Researcher: The target is a DUF6943 family protein from Flammeovirgaceae: MYLIQSYSVNSSLQADFYIQSKGVNAGKPMREPSANCFIVLTDRSQLLPDYFYYMVLAAFNTGIFRKYLSGSVIPFLTQKDFSKALLEYYKRGG

The starting minibinder is: QKKKEVKKKILKLQKKSAEKMKKAKSNEEMQKIGEEFAEEVIELAEENPELYDEILAFLKFVQ

Co-folded model of the target and the binder:
């Protein structure tokens, strides 16, 4: 349905949107890339990118991703923990 | 084909939800929009019992 991976400035992949990967706001979806973000690709035949963008934003606004941050000096969110947090939020109905 | 027609309806529901979310003014409003989407997907599943589990999978981001 969707794929996330680390952003690379050298990649020719056209992302549907971006997710911040470092800092206390890790998990925040963005329309523009940053140095520390994930790219998002959706299968548009099953999951519209604008719909998924707002699904991620809704989860982020609850603070769910803060539970999943790693690191002591600069917090960061792994791809695996992003997926876990998102599933936790929507498994419980929101 | 019925499966293809149902997928089209789900994409229309996703688009409707995204457009409402874009206009939402609070986290509470976004939550209500998500609940509305879930209710519409459940209704579609009830209307198509042979595809029930397949339709509900769209609520969990799984295939």
């Amino acid at each position: 349905m969707y794929l996330i991976q680390s952003y690379s400035v050298n990649s020719s992949l056209q992302a549907d949107f971006y997710i911040q990967s470092k800092g206390v706001n890790a998990g925040k979806p963005m329309r523009e890339p940053s140095a520390n973000c994930f790219i998002v690709l959706t299968d548009r035949s099953q999951l519209l990118p604008d719909y998924f963008y707002y699904m991620v934003l809704a989860a982020f606004n609850t603070g769910i991703f803060r539970k999943y941050l790693s690191g002591s000096v600069i917090p960061f969110l792994t791809q695996k923990d992003f997926s876990k947090a998102l599933l936790e939020y929507y498994k419980r109905g929101g | 084909q019925k499966k293809k027609e149902v997928k089209k309806k789900i994409l229309k529901l996703q688009k409707k939800s995204a457009e409402k979310m874009k206009k939402a003014k609070s986290n509470e409003e976004m939550q209500k929009i998500g609940e509305e989407f879930a209710e519409e997907v459940i209704e579609l599943a009830e209307e198509n019992p042979e595809l029930y589990d397949e339709i509900l999978a769209f609520l969990k981001f799984v295939q």

Modeller: Every structure and outcome here comes from a prediction, not a laboratory measurement.

Researcher: Does the binder do better or worse with glutamate in place of Leu11, glutamine for Lys15, alanine for Phe58 and asparagine for Lys60?

Modeller: Far worse, with no reliable pose predicted. Leu11, in the first helix, packs against the target's Ser45, Gln46 and Leu48, and Phe58, in the third, against Met1 and Gln46. Both lysines only graze the target. Losing the nonpolar side chains is the likelier cause. The starting design remains the reference.

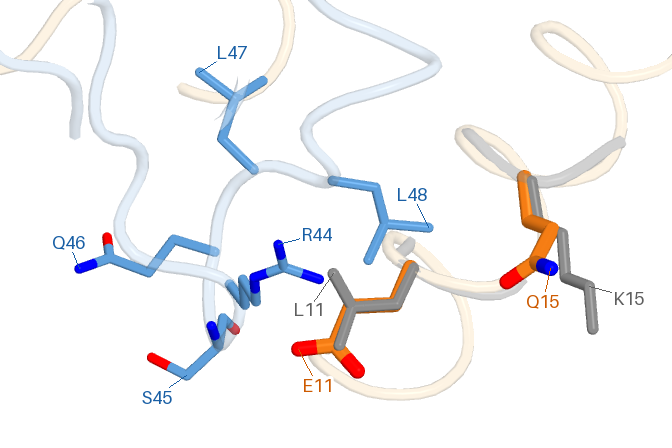
Glu11 and Gln15 near target Arg44 to Leu48, overlaid on the earlier pose, with old side chains gray, new ones orange and target residues blue. Throughout, dashed lines are the polar contacts of just the one model drawn; some don't hold up in repeat predictions, and the text doesn't count them.

Researcher: What's the likely effect of arginine in place of both Lys7 and Lys22?

Modeller: Likely no real change, so the reference stays. Both first-helix substitutions preserve the positive charge. Arg7 only brushes the target's Ser45 and Gln46, and Arg22 lies against its Tyr54 as the lysine does.

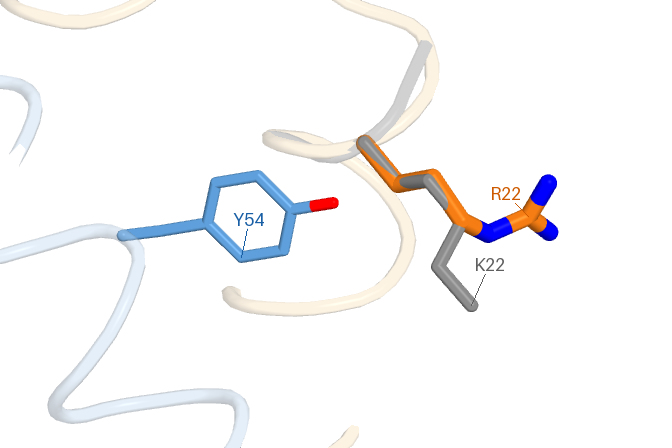
Arginine in place of Lys22, beside target Tyr54.

Researcher: Is the mutant with arginine in place of Leu11 and asparagine for Phe58 tighter or looser?

Modeller: Far looser, the prediction says, and no convincing pose emerges. Both nonpolar residues flanking the target's Gln46 again become polar. A positive charge at 11 fares no better than a negative one, suggesting that lost packing matters more than the sign.

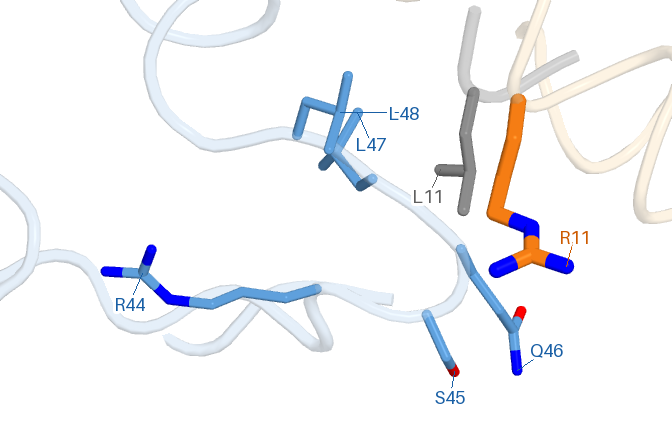
Arginine in place of Leu11, near target Arg44 to Leu48.

Researcher: Would methionine in place of Gln14 and tryptophan for Met21 bind better or worse?

Modeller: Predicted binding drops sharply, leaving no dependable pose. From the first helix, Gln14 hydrogen-bonds to the backbone of target Gln46 and Leu48, which methionine's side chain cannot replicate. Tryptophan also adds bulk where Met21 meets target Tyr54. Either could be responsible.

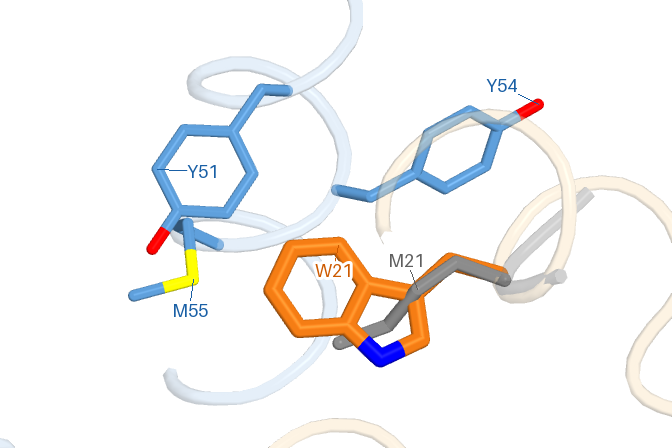
Tryptophan in place of Met21, overlaid on the earlier pose near target Tyr51, Tyr54 and Met55.

Researcher: What should I expect from isoleucine in place of Gly34 and lysine for Ala38?

Modeller: Likely a gain in binding, and this becomes the reference. Neither small second-helix residue has a steady target contact. Ile34 now reaches the target's Met55, Tyr89 and Tyr90, while Lys38 hydrogen-bonds to the Tyr90 backbone and packs against Tyr90 and Gly94. The longer side chains seem to fill unused space.

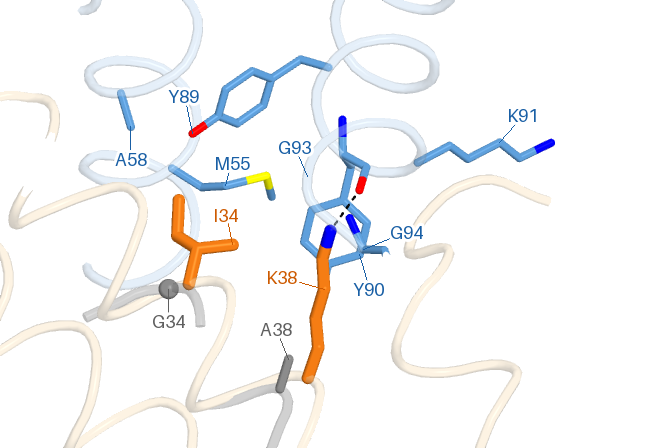
Ile34 and Lys38 in place of glycine and alanine, near target Met55, Tyr89, Tyr90 and Gly94.

Researcher: Tighter or looser with tryptophan in place of Met21, arginine for Lys22, aspartate for Ala57 and valine for Phe61?

Modeller: Predicted to be looser. Phe61, in the binder's tail, sits among the target's Tyr2, Phe52, Met55, Leu86 and Tyr90, and valine seems too short for that hydrophobic pocket. Asp57 loses a faint touch on target Met1. Trp21 adds contact with target Met55 and Arg22 forms a salt bridge to Asp50, but the mutant still falls short.

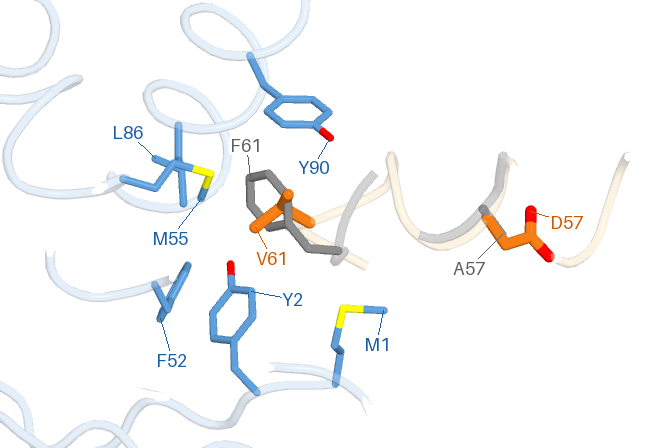
Val61 and Asp57 in place of phenylalanine and alanine, near target Met1, Tyr2, Phe52, Met55 and Tyr90.

Researcher: Is lysine in place of Leu11, with leucine for Met30, better or worse?

Modeller: Worse, by the prediction. Lys11 only skims the target loop that leucine packs against. In the second helix, Leu30 keeps methionine's contacts with target Leu57 and Ala58 but loses Tyr54. Either loss might contribute.

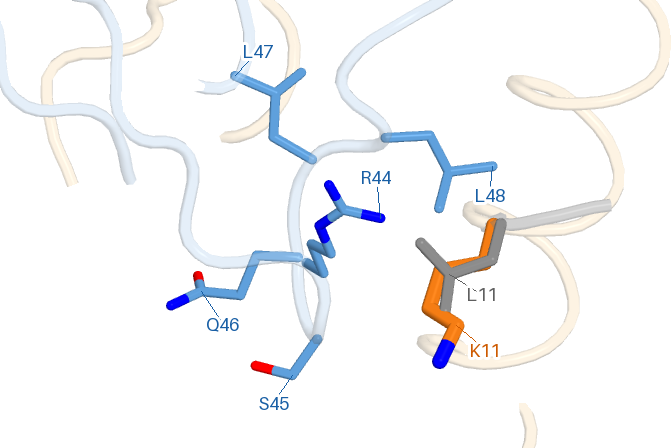
Lysine in place of Leu11, near target Arg44 to Leu48.

Researcher: What's the likely effect of leucine in place of Ala18, isoleucine for both Met30 and Gln31, and glycine for Lys38?

Modeller: Likely little change, so the reference holds. Leu18 trades the target's Tyr51 for Tyr54, Ile30 retains only Tyr54, Ile31 loses a hydrogen bond to Tyr89, and Gly38 loses lysine's contacts. The contacts don't explain why this costs so little, but Lys38 appears dispensable here.

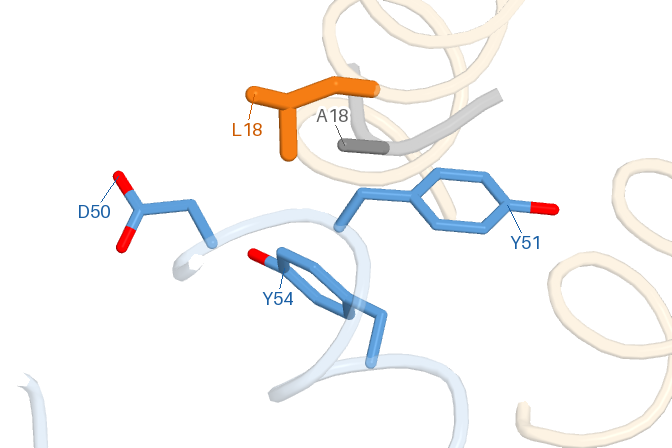
Leucine in place of Ala18, beside target Asp50, Tyr51 and Tyr54.

Researcher: Tighter or looser with phenylalanine in place of both Lys15 and Glu35, and arginine for both Lys22 and Phe37?

Modeller: Neither; predicted affinity is close to the reference, which stays. The new phenylalanines merely graze the target's Leu48 and Gly93, and Arg22 keeps Tyr54. Arg37, in the second helix, packs against target Tyr51 as phenylalanine does, perhaps because its flat guanidinium group also suits a ring.

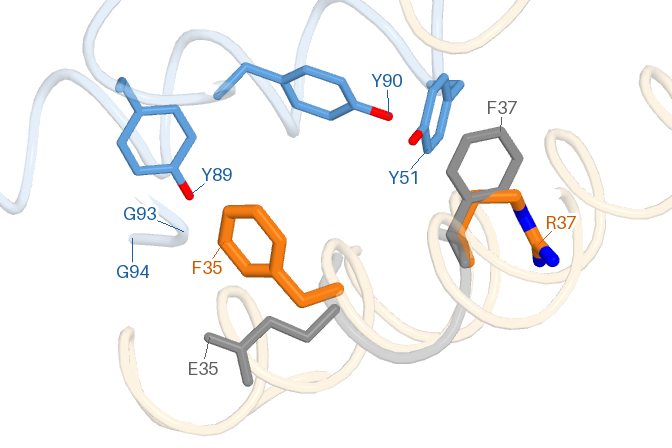
Arg37 and Phe35 in place of phenylalanine and glutamate, near target Tyr51 and Gly93.

Researcher: Better or worse with histidine in place of Asn27 and arginine for Lys7, Lys22 and Tyr52?

Modeller: Better; predicted binding improves, and all four carry forward. At the start of the second helix, His27 extends asparagine's contact with target Asn61 to Thr62. Arg22 still meets target Tyr54, while Arg7 and Arg52 have no steady partner. The histidine ring is a plausible contributor, though no mutant isolates it.

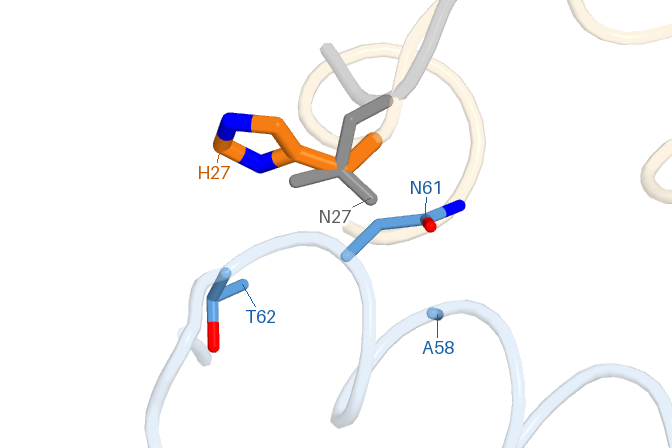
Histidine in place of Asn27, near target Ala58, Asn61 and Thr62.

Researcher: What's likely with phenylalanine in place of Gln14 and histidine for Arg22?

Modeller: Likely a large loss, with no trustworthy pose. Like methionine, phenylalanine cannot make glutamine's hydrogen bonds to the target backbone at Gln46 and Leu48. That points to Gln14 as an anchor, although shortening residue 22 beside target Tyr54 may also matter.

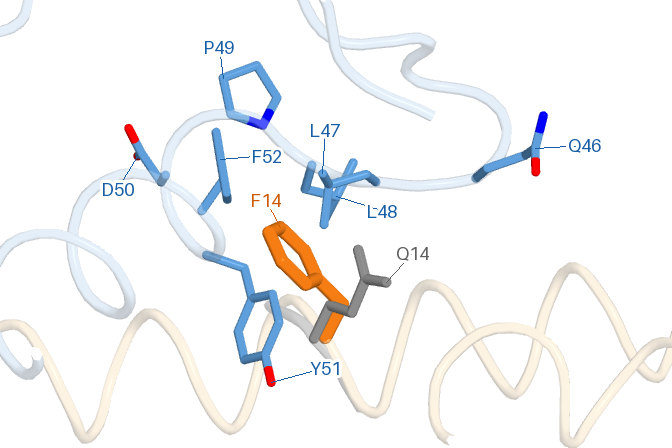
Phenylalanine in place of Gln14, overlaid on the earlier pose near target Gln46 to Phe52.

Researcher: Is valine in place of Leu11, with tyrosine for Met21, tighter or looser?

Modeller: Much looser in the prediction, which finds no settled pose. Valine is nonpolar but may not reach the target's Ser45, Gln46 and Leu48. A rigid tyrosine may also fit against target Tyr51 and Tyr54 less easily than flexible methionine.

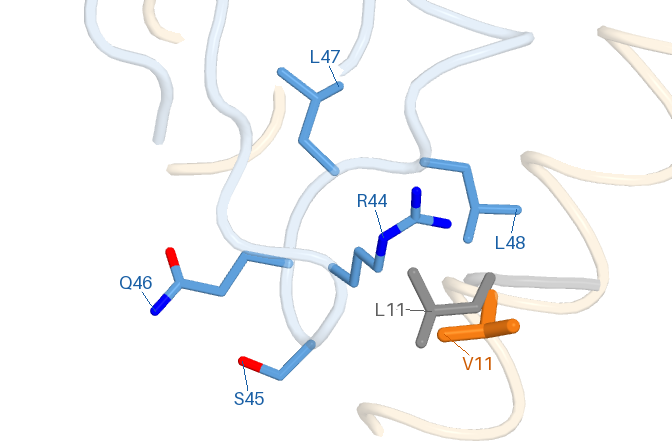
Valine in place of Leu11, near target Arg44 to Leu48.

Researcher: Would leucine in place of both Phe61 and Val62 bind better or worse?

Modeller: Far better, as predicted, making this the reference. Leu61 keeps the target's Phe52, Met55, Leu86 and Tyr90 and trades Met1 for Tyr2. Residue 62 already pairs backbone to backbone with target Met1, and as leucine it also pairs with Tyr2. Together they seem to fill the pocket while seating the tail along the start of the target chain.

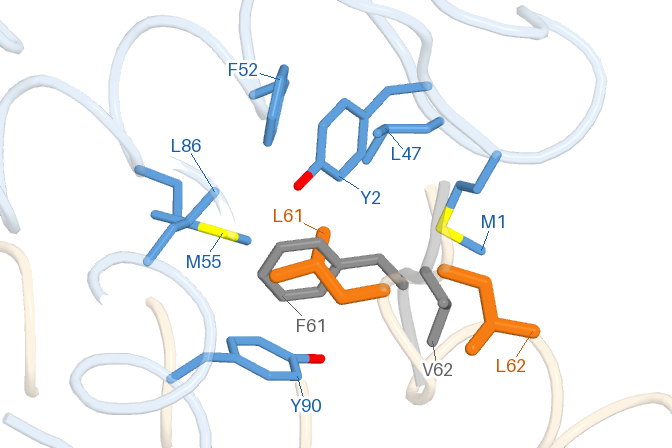
Leucines in place of Phe61 and Val62, near target Met1, Tyr2, Phe52, Met55, Leu86 and Tyr90.

Researcher: What's the likely effect of methionine in place of Leu11, phenylalanine for Met21, glycine for Leu61 and lysine for Gln63?

Modeller: Likely a large loss. Met11 and Phe21 keep their predecessors' partners, so suspicion falls on the tail. Glycine empties the hydrophobic pocket, and Lys63 loses glutamine's hydrogen bond to target Ser83 and most of its packing against Tyr2.

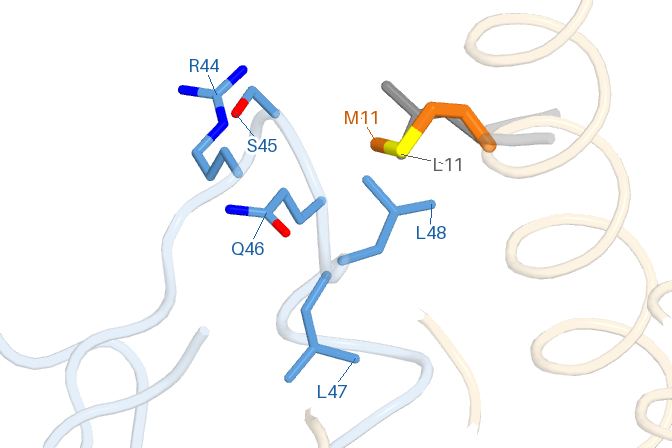
Methionine in place of Leu11, near target Arg44 to Leu48.

Researcher: Tighter or looser with glutamate in place of Lys8, serine for Ala24, phenylalanine for Gln31 and alanine for Lys38?

Modeller: Predicted to be far looser. Positions 8 and 24 have no steady target contact either way. Phe31 spreads over the target's Tyr89, Tyr90, Gly93 and Gly94 but loses a hydrogen bond to the Gly93 backbone. Ala38, Leu59 and Leu61 all let go of target Tyr90, and Leu61 of Leu86 too. Since an earlier mutant tolerates losing Lys38 and Gln31, the new ring may be disturbing the fit.

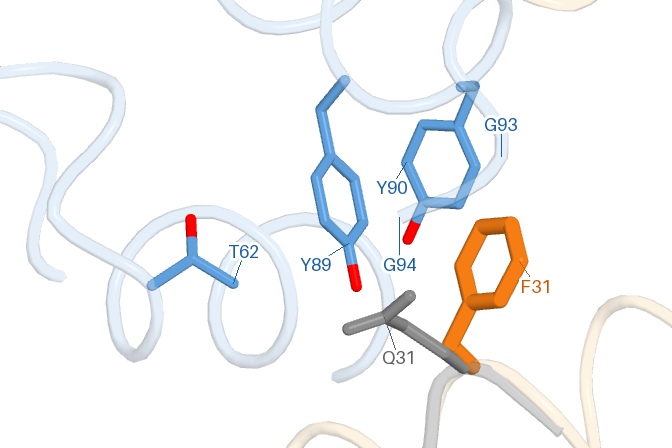
Phenylalanine in place of Gln31, near target Tyr89, Tyr90, Gly93 and Gly94.

Researcher: Better or worse with glycine in place of Leu11, tyrosine for His27, and asparagine for both Leu61 and Gln63?

Modeller: Far worse, with no credible pose predicted. Gly11 has no side chain to pack against the target loop, and Asn61 offers a polar amide to the hydrophobic pocket. Those probably outweigh a larger ring beside target Thr62 or a shorter reach toward Ser83.

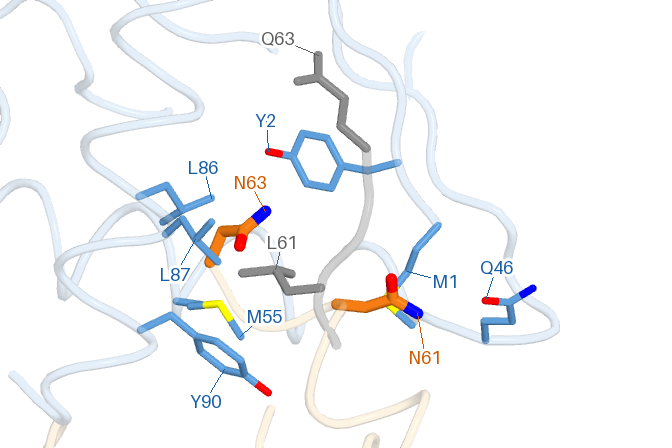
Asparagines in place of Leu61 and Gln63, overlaid on the earlier pose near target Tyr2, Met55, Leu86 and Tyr90.

Researcher: Which design comes out best?

Modeller: The one carrying Arg7, Arg22, His27, Ile34, Lys38, Arg52, Leu61 and Leu62. It is predicted to bind far better than the start, with a confidently modelled interface.

Its sequence is: QKKKEVRKKILKLQKKSAEKMRKAKSHEEMQKIIEEFKEEVIELAEENPELRDEILAFLKLLQ

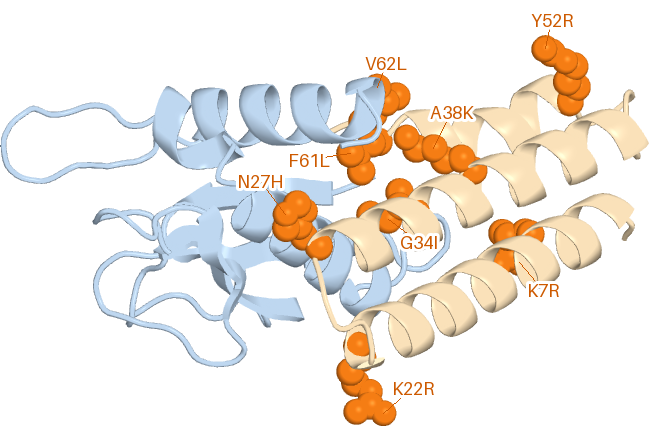
The final complex, with the target pale blue, the binder pale orange and side chains that differ from the start as orange spheres.

Researcher: What does this target want from a binder?

Modeller: The predictions favor leucine at binder position 11 and glutamine at 14, gripping the target's Ser45 to Leu48 loop by packing and backbone hydrogen bonds. They favor flexible Met21 against target Tyr51 and Tyr54, hydrophobic Ile34 against Met55 and Tyr89, and nonpolar Phe58 beside Gln46, with His27 a possible help near Asn61 and Thr62. In the tail, they favor Leu61 in the pocket around target Phe52, Met55, Leu86 and Tyr90, Leu62 pairing with the Met1 and Tyr2 backbone, and Gln63 reaching Ser83.

Binder positions 7, 15, 35 and 37 look tolerant, and 22 takes lysine or arginine. The predictions argue against charged or small residues at 11, losing the amide at 14, aromatic rings at 21 or 31, and small or polar residues at 58 or 61. Because every substitution comes with others, these preferences are inferences from combinations.